Side-chain changes in an antibody Fv modelled against a DUF3173 family protein

The starting design was an antibody Fv that sat across two helical stretches, and the loop between them, of a DUF3173 family protein from Streptococcaceae. All structures, and all judgments of whether a change helped, harmed or preserved binding, came from computation rather than measurement.

Target: MIILVDKNDLMQLTGYSKTQSQNLIRRAKEKLVLEGLDWYKNKAIGRVPILAVEEILGYPIRNDTIEDVEKVG

Starting design: VH: QVQLVQSGAELKKPGASVKLSCKASGYTFTKYAISWVKQATGQGLEWIGEINPNYGDTYYNEKFKGRATLTADKSTSTAYMELRSLRSEDSAVYFCARADGRGALDIWGTGTTVTVSS VL: DIQMTQSPSSLSASVGDRVTITCKASDHIHNHLAWYQQKPGQAPRLLISGASTLQTGVPSRFSGSGTGKDYTLTISSLQPEDFATYYCQQDYGDTSTFGGGTKVEIK

Predicted structure:
């Protein structure tokens, strides 16, 4: 089963701010497009596979553990 | 050292506009959001809005939407807040502050006093 | 918008007292809650982020707790330098909001 997350899901799972969570969504979409998934070029898509976010972070986030996150510009 | 340096005090008449600056130093400007906070004399803190300097995303308190504009200049590491159609109730100290990764305001400027008088 | 109801609005306490300040959100904020201290003529100072994480340099007598809608700042043993106004702030909603503040005065 593929778990999809939006900005608000990331805020709850990670404790990161609106800004950092939106940046993660944006980066995950860019990563997926580079992997050939052109669906994620669509600006209206606000949900991404949780694994794409975990690959950016370098650790799993499927529980309520708050993790350190490098600021994203 | 990490700091936010705010522009000097402003004296304005009703109906005018003001543009306040907030220059960041000692950290990577584009990695942190900048929030703006109002405090009238003897009053509490009121959040105005926030800007992501890297991508330009903005969020506004509805009370200020349409009158406040937040911008950021990456080349000078400076955030700006413009407030238009000034009224006497806009007289306050205006702070800029850096938001950390959890959205808490960890570094504050010293504030800019804006006085609006007829 | 998520409203923050902070109580009490003021309190008087003696040095050494345990002080408790509460903030109630009108909707769940999932621990996106910060606490600030402000002294007259100064910018606010961040004490606690993420509801319970103490900022570097903040004395360990300060602590934060809570979940859902209900959050508490505790000063375990009040010191003379703790006389200030304290604010909570939620940053979960699309807009952020501060509580109304709690002025802590020496008896």
């Amino acid at each position: 089963m593929i778990i999809l997350v939006d900005k608000n899901d990331l805020m709850q799972l990670t404790g990161y701010s609106k800004t950092q969570s939106q940046n993660l969504i944006r980066r995950a979409k860019e990563k997926l497009v580079l992997e050939g998934l052109d669906w994620y070029k669509n600006k209206a898509i606000g949900r991404v596979p949780i694994l794409a976010v975990e690959e950016i972070l370098g650790y799993p986030i499927r529980n309520d553990t708050i993790e350190d996150v490098e600021k994203v510009g | 050292q990490v700091q936010l340096v705010q522009s000097g005090a402003e004296l304005k008449k009703p109906g005018a506009s003001v543009k306040l600056s907030c220059k960041a130093s000692g950290y990577t400007f584009t990695k942190y959001a900048i929030s703006w906070v109002k405090q009238a004399t003897g009053q509490g803190l009121e959040w105005i809005g926030e800007i992501n300097p890297n991508y330009g995303d903005t969020y506004y308190n509805e009370k200020f939407k349409g009158r406040a504009t937040l911008t950021a200049d990456k080349s000078t590491s400076t955030a700006y807040m413009e407030l238009r159609s000034l009224r006497s109730e806009d007289s306050a100290v205006y702070f800029c502050a850096r938001a950390d990764g959890r959205g808490a305001l960890d570094i504050w400027g010293t504030g800019t006093t804006v006085t609006v008088s007829s | 918008d998520i409203q923050m109801t902070q109580s009490p609005s003021s309190l008087s306490a003696s040095v050494g007292d345990r002080v408790t300040i509460t903030c109630k959100a009108s909707d769940h904020i999932h621990n996106h809650l910060a606490w600030y201290q402000q002294k007259p003529g100064q910018a606010p100072r961040l004490l606690i982020s993420g509801a319970s994480t103490l900022q570097t340099g903040v004395p360990s007598r300060f602590s934060g707790s809570g979940t859902g809608k209900d959050y508490t700042l505790t000063i375990s043993s009040l010191q003379p330098e703790d006389f200030a106004t304290y604010y909570c702030q939620q940053d979960y909603g699309d807009t952020s909001t501060f509580g109304g503040g709690t002025k802590v005065e020496i008896k």

Residues of the binder's heavy and light chains carry the prefixes H: and L:, and target residues have none. Numbering is sequential along each chain and follows no antibody scheme.

The light chain covered K7, M11, Q12 and G15 and reached K18, while the heavy chain lay along S17 to Q20, N23 and R26. Salt bridges joined L:D94 to K7, L:D91 to K18 and H:D57 to R26. This design was the first lead, and each step was made from, and compared with, the current lead.

Step 1. D to F at position H:57, with Y to F at position L:92, was predicted to impair binding severely. H:D57 had paired with R26, and L:Y92 had rested on M11 and Q12, hydrogen-bonding to the latter. The variant could not be placed reliably. Both changes removed polar groups used at the interface, so neither could be blamed alone.

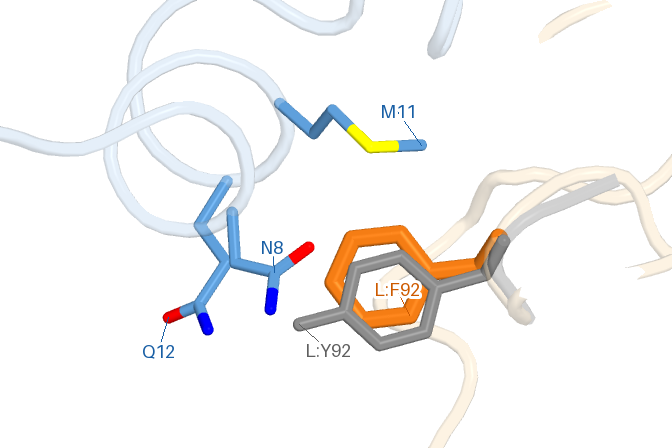
Y to F at position L:92 near N8, M11 and Q12, overlaid on the earlier pose, with the old side chain gray, the new one orange and target residues blue. The close-ups each come from a single predicted structure, whose polar contacts are dashed; the description keeps to bonds found in a majority of the models.

Step 2. D to E at position H:57 and G to A at position H:103 had a strongly negative predicted effect. No dependable pose emerged. Glutamate kept the charge that had paired with R26 but may have been too long, or alanine may have crowded CDR-H3 where glycine had grazed S17.

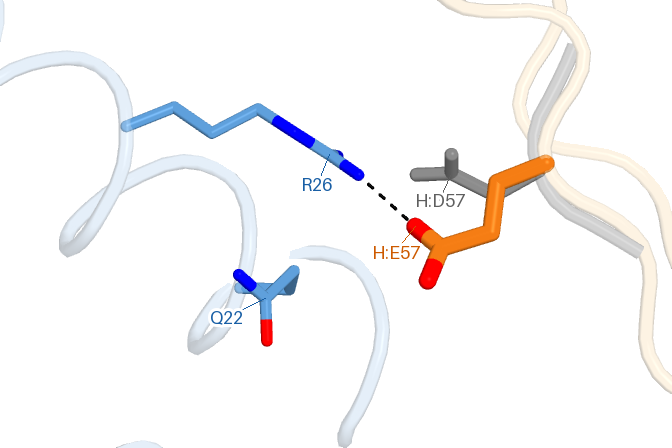
D to E at position H:57, with Q22 and R26.

Step 3. For K to S at position H:31 with D to W at position L:94, the predicted effect was negative. H:S31 retained the backbone hydrogen bond to Q20, whereas L:W94 merely lay against K7 where aspartate had formed a salt bridge. The lost charge pair was the likelier cause, although the changes were not separated.

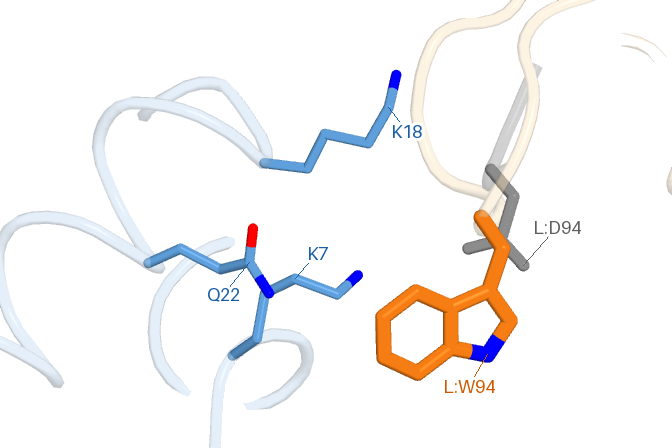
D to W at position L:94, with K7, K18 and Q22.

Step 4. Y to E at position H:32 and R to T at position H:102 were predicted to impair binding greatly. H:Y32 had made no consistent contact, and H:R102 had only brushed G15, S17 and K71. The variant's placement was uncertain, and such faint contacts did not explain the loss.

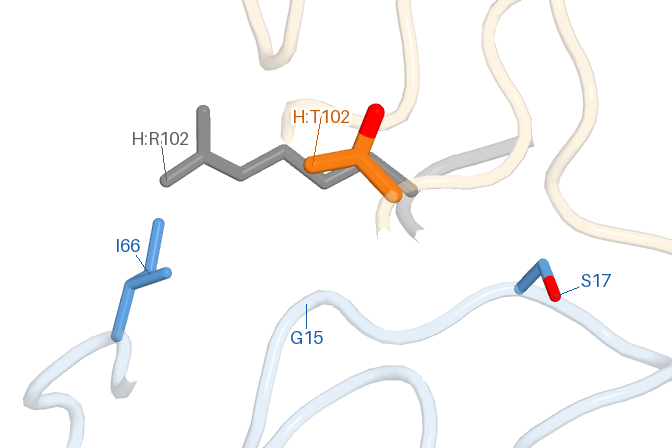
R to T at position H:102, overlaid on the earlier pose, with G15, S17 and I66.

Step 5. Combining Y to R at position H:59 with R to L at position H:102 gave a strongly negative predicted effect. H:Y59 had packed against K18, which arginine might repel. With no reliable pose, and the lightly engaged H:R102 also replaced, the cause remained open.

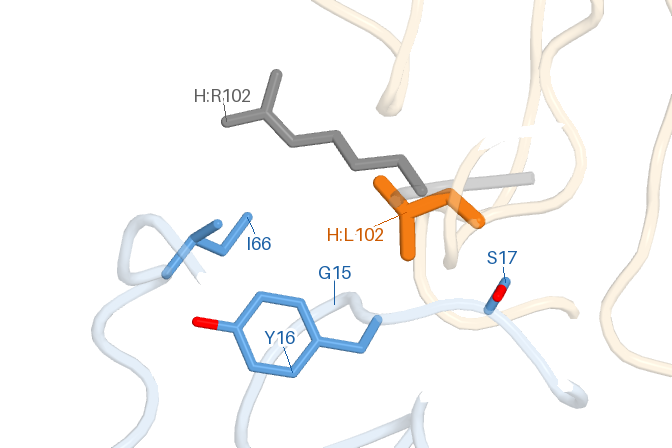
R to L at position H:102, overlaid on the earlier pose, with G15, Y16 and S17.

Step 6. On its own, Y to Q at position H:59 was predicted to impair binding severely. The variant found no trustworthy pose. Since a neutral replacement also fared badly, the ring that had lain against K18 probably mattered in itself, as aromatic faces suit the hydrocarbon stem and charged tip of lysine.

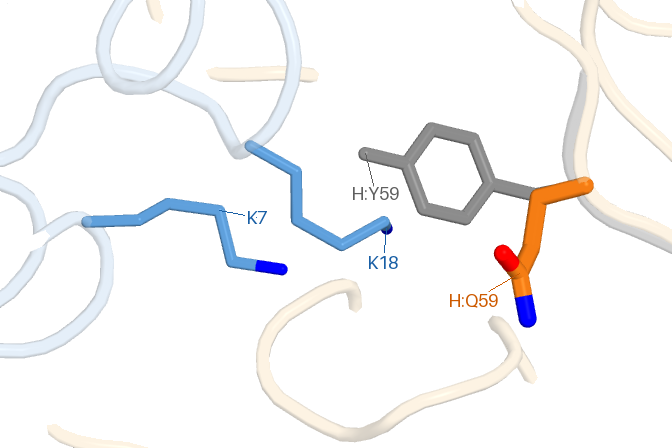
Y to Q at position H:59, overlaid on the earlier pose, with K7 and K18.

Step 7. Y to T at position L:92 left predicted binding essentially unchanged and was not kept. Threonine gave up the packing and hydrogen bond with Q12 and only skimmed M11, while H:W47 gained contact with K18. The tyrosine's hydrogen bond thus appeared dispensable, though the new packing may have compensated.

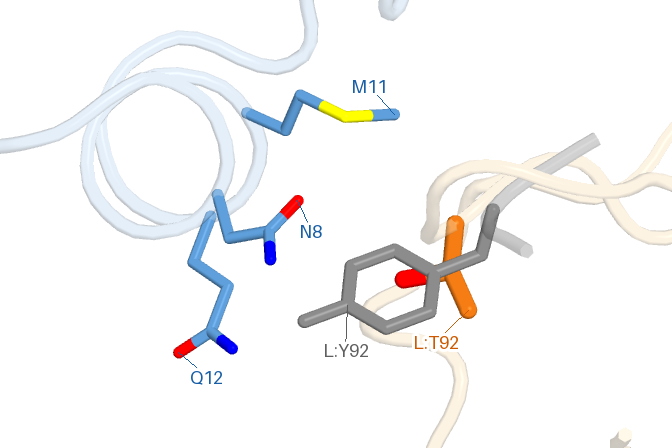
Y to T at position L:92, with N8, M11 and Q12.

Step 8. The predicted effect of D to N at position H:100 with H to Y at position L:32 was negative. H:D100 had scarcely reached S17, but L:H32 had nestled against M11 and G15 and hydrogen-bonded to the M11 backbone. The larger tyrosine may not have fitted there, although the uncertain pose and paired changes left this unresolved.

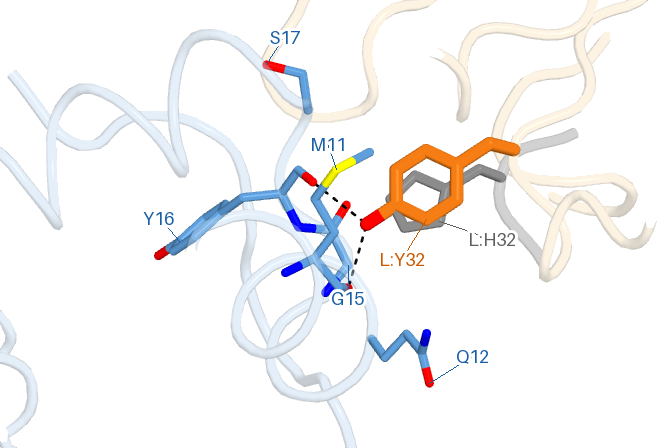
H to Y at position L:32, with M11, Q12 and G15.

Step 9. G to Y at position H:101 was predicted to improve binding, and the variant became the current lead. The backbone-to-backbone hydrogen bond with S17 persisted, and the new ring lay against Q20. The gain plausibly came from adding contact surface to CDR-H3 without disturbing its hold on the target loop.

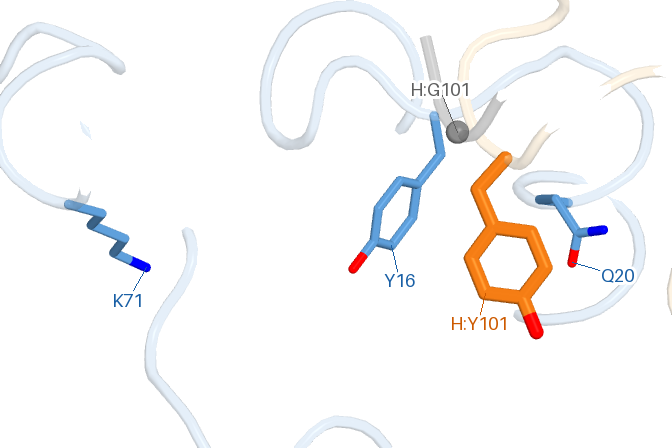
G to Y at position H:101, with Y16, Q20 and K71.

Step 10. N to E at position H:54 and T to S at position L:95 had a positive predicted effect, and both were carried forward. Neither position touched the target consistently before or after, so the contacts offered no explanation and neither change could be credited individually.

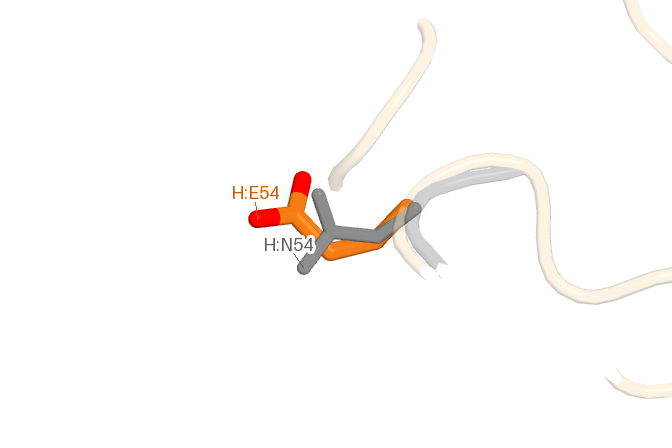
N to E at position H:54, with no target residue near enough to be drawn.

Step 11. G to Q at position H:103 was predicted to impair binding greatly. Glutamine packed against S17, which glycine had only grazed, so more contact did not mean a better design. Together with the alanine in step 2, this suggested that the loop needed glycine's small size or backbone freedom.

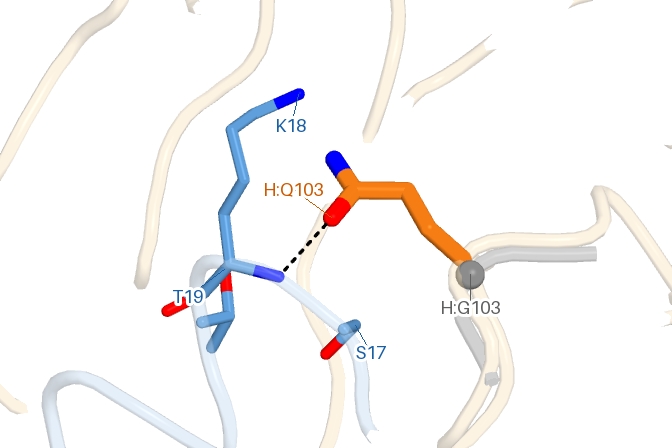
G to Q at position H:103, with S17, K18 and T19.

Step 12. Y to F at position L:92, this time alone, had a positive predicted effect and entered the current lead. Phenylalanine lost the hydrogen bond to Q12 but still rested on M11 and Q12 and now reached N8. H:Y59 gained packing with K7, and new backbone hydrogen bonds linked L:D91 to K18 and L:G93 to K7, while a salt bridge that H:E50 had formed with K18 disappeared. Removing the hydroxyl apparently let CDR-L3 settle more closely. This pointed toward H:57 as the problem in step 1, albeit in a different background.

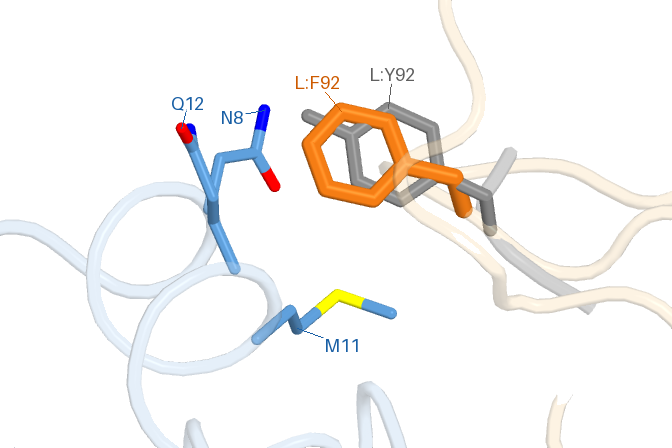
Y to F at position L:92, with N8, M11 and Q12.

Step 13. D to R at position L:94 was predicted to impair binding. The K7 salt bridge gave way to a glancing contact with K18. Also lost were the packing of H:Y59 on K7 and of L:F92 on N8, and the backbone bond from L:D91 to K18. A positive charge was probably ill suited to these lysines.

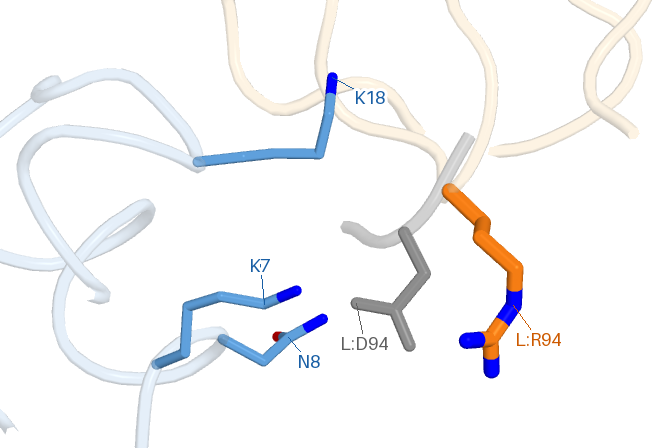
D to R at position L:94, with K7, N8 and K18.

Step 14. For A to I at position H:33, the predicted effect was strongly negative. Isoleucine still touched T19, but H:N52 lost its hydrogen bond to N23, H:Y59 exchanged K7 for T19, and L:D91 lost its backbone bond to K18. K18 gained packing from H:W47 and a salt bridge from H:E50, evidently too little to compensate. The branched side chain probably forced its neighbors to rearrange.

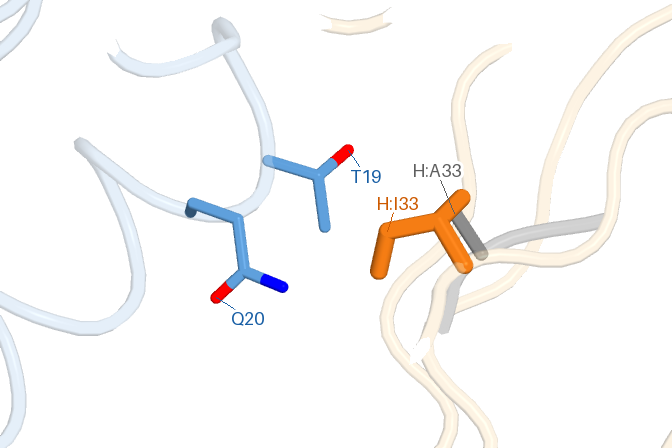
A to I at position H:33, with T19 and Q20.

Step 15. G to S at position L:93 and D to W at position L:94 were together predicted to impair binding severely. Glycine's backbone bonds to K7 and K18 and aspartate's salt bridge dwindled to faint touches. The same neighboring contacts vanished as in step 13, suggesting that removing the aspartate contributed, though serine's share was unknown.

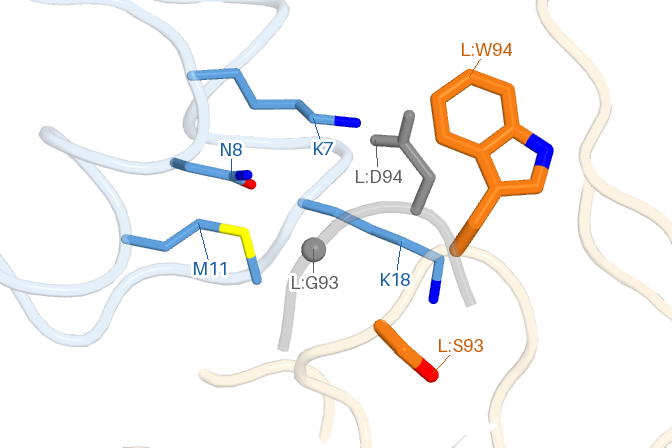
G to S at position L:93 and D to W at position L:94, with K7, N8, M11 and K18.

Step 16. Y to W at position H:101 with D to W at position L:94 had a strongly negative predicted effect. H:Y101 by then lay against Y16, and H:W101 kept that contact and the S17 bond while adding G15. However, L:W94 only brushed K7 and K18, the pose shifted, and the losses of step 13 recurred. The missing salt bridge was again suspect, but H:W101 was never tested alone.

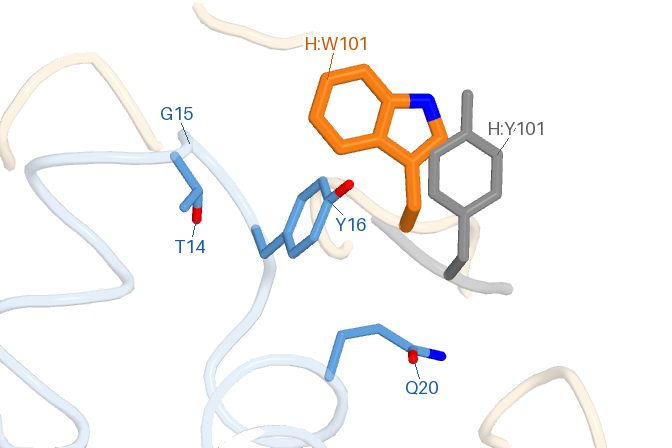
Y to W at position H:101, with G15, Y16 and Q20.

The best design was that of step 12, which carried H:E54, H:Y101, L:F92 and L:S95. It was predicted to bind far better than the start, through a confidently modelled interface in which the L:S95 backbone also hydrogen-bonded to K18.

Final design: VH: QVQLVQSGAELKKPGASVKLSCKASGYTFTKYAISWVKQATGQGLEWIGEINPEYGDTYYNEKFKGRATLTADKSTSTAYMELRSLRSEDSAVYFCARADYRGALDIWGTGTTVTVSS VL: DIQMTQSPSSLSASVGDRVTITCKASDHIHNHLAWYQQKPGQAPRLLISGASTLQTGVPSRFSGSGTGKDYTLTISSLQPEDFATYYCQQDFGDSSTFGGGTKVEIK

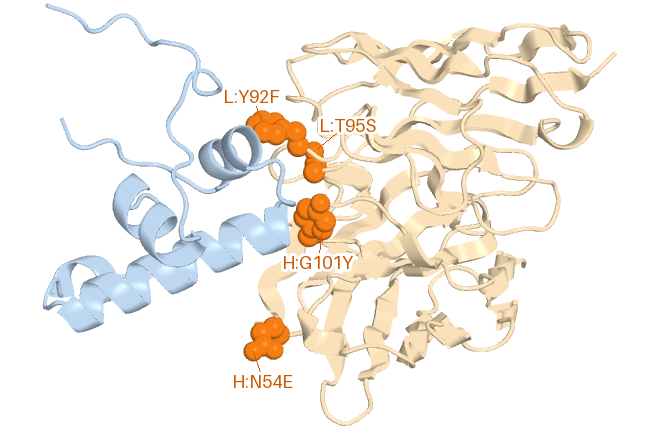
The final complex, with the target pale blue, the binder pale orange and side chains that differ from the start as orange spheres.

Overall, the predictions favored acidic side chains facing the target's basic ones. The evidence was clearest for L:D94 at K7; H:D57 at R26 was changed only alongside other positions, and L:D91 at K18 was never varied. They also favored aromatic rings at H:59 against K7 and K18, at H:101 beside Y16 with its backbone bonded to S17, and at L:92 over N8, M11 and Q12, where phenylalanine was preferred to tyrosine. Small residues suited the apparently tight sites: alanine at H:33, glycine at H:103 and, less certainly, glycine at L:93. The predictions argued against adding bulk at those sites, removing the H:59 ring, or placing a basic or large aromatic side chain at L:94.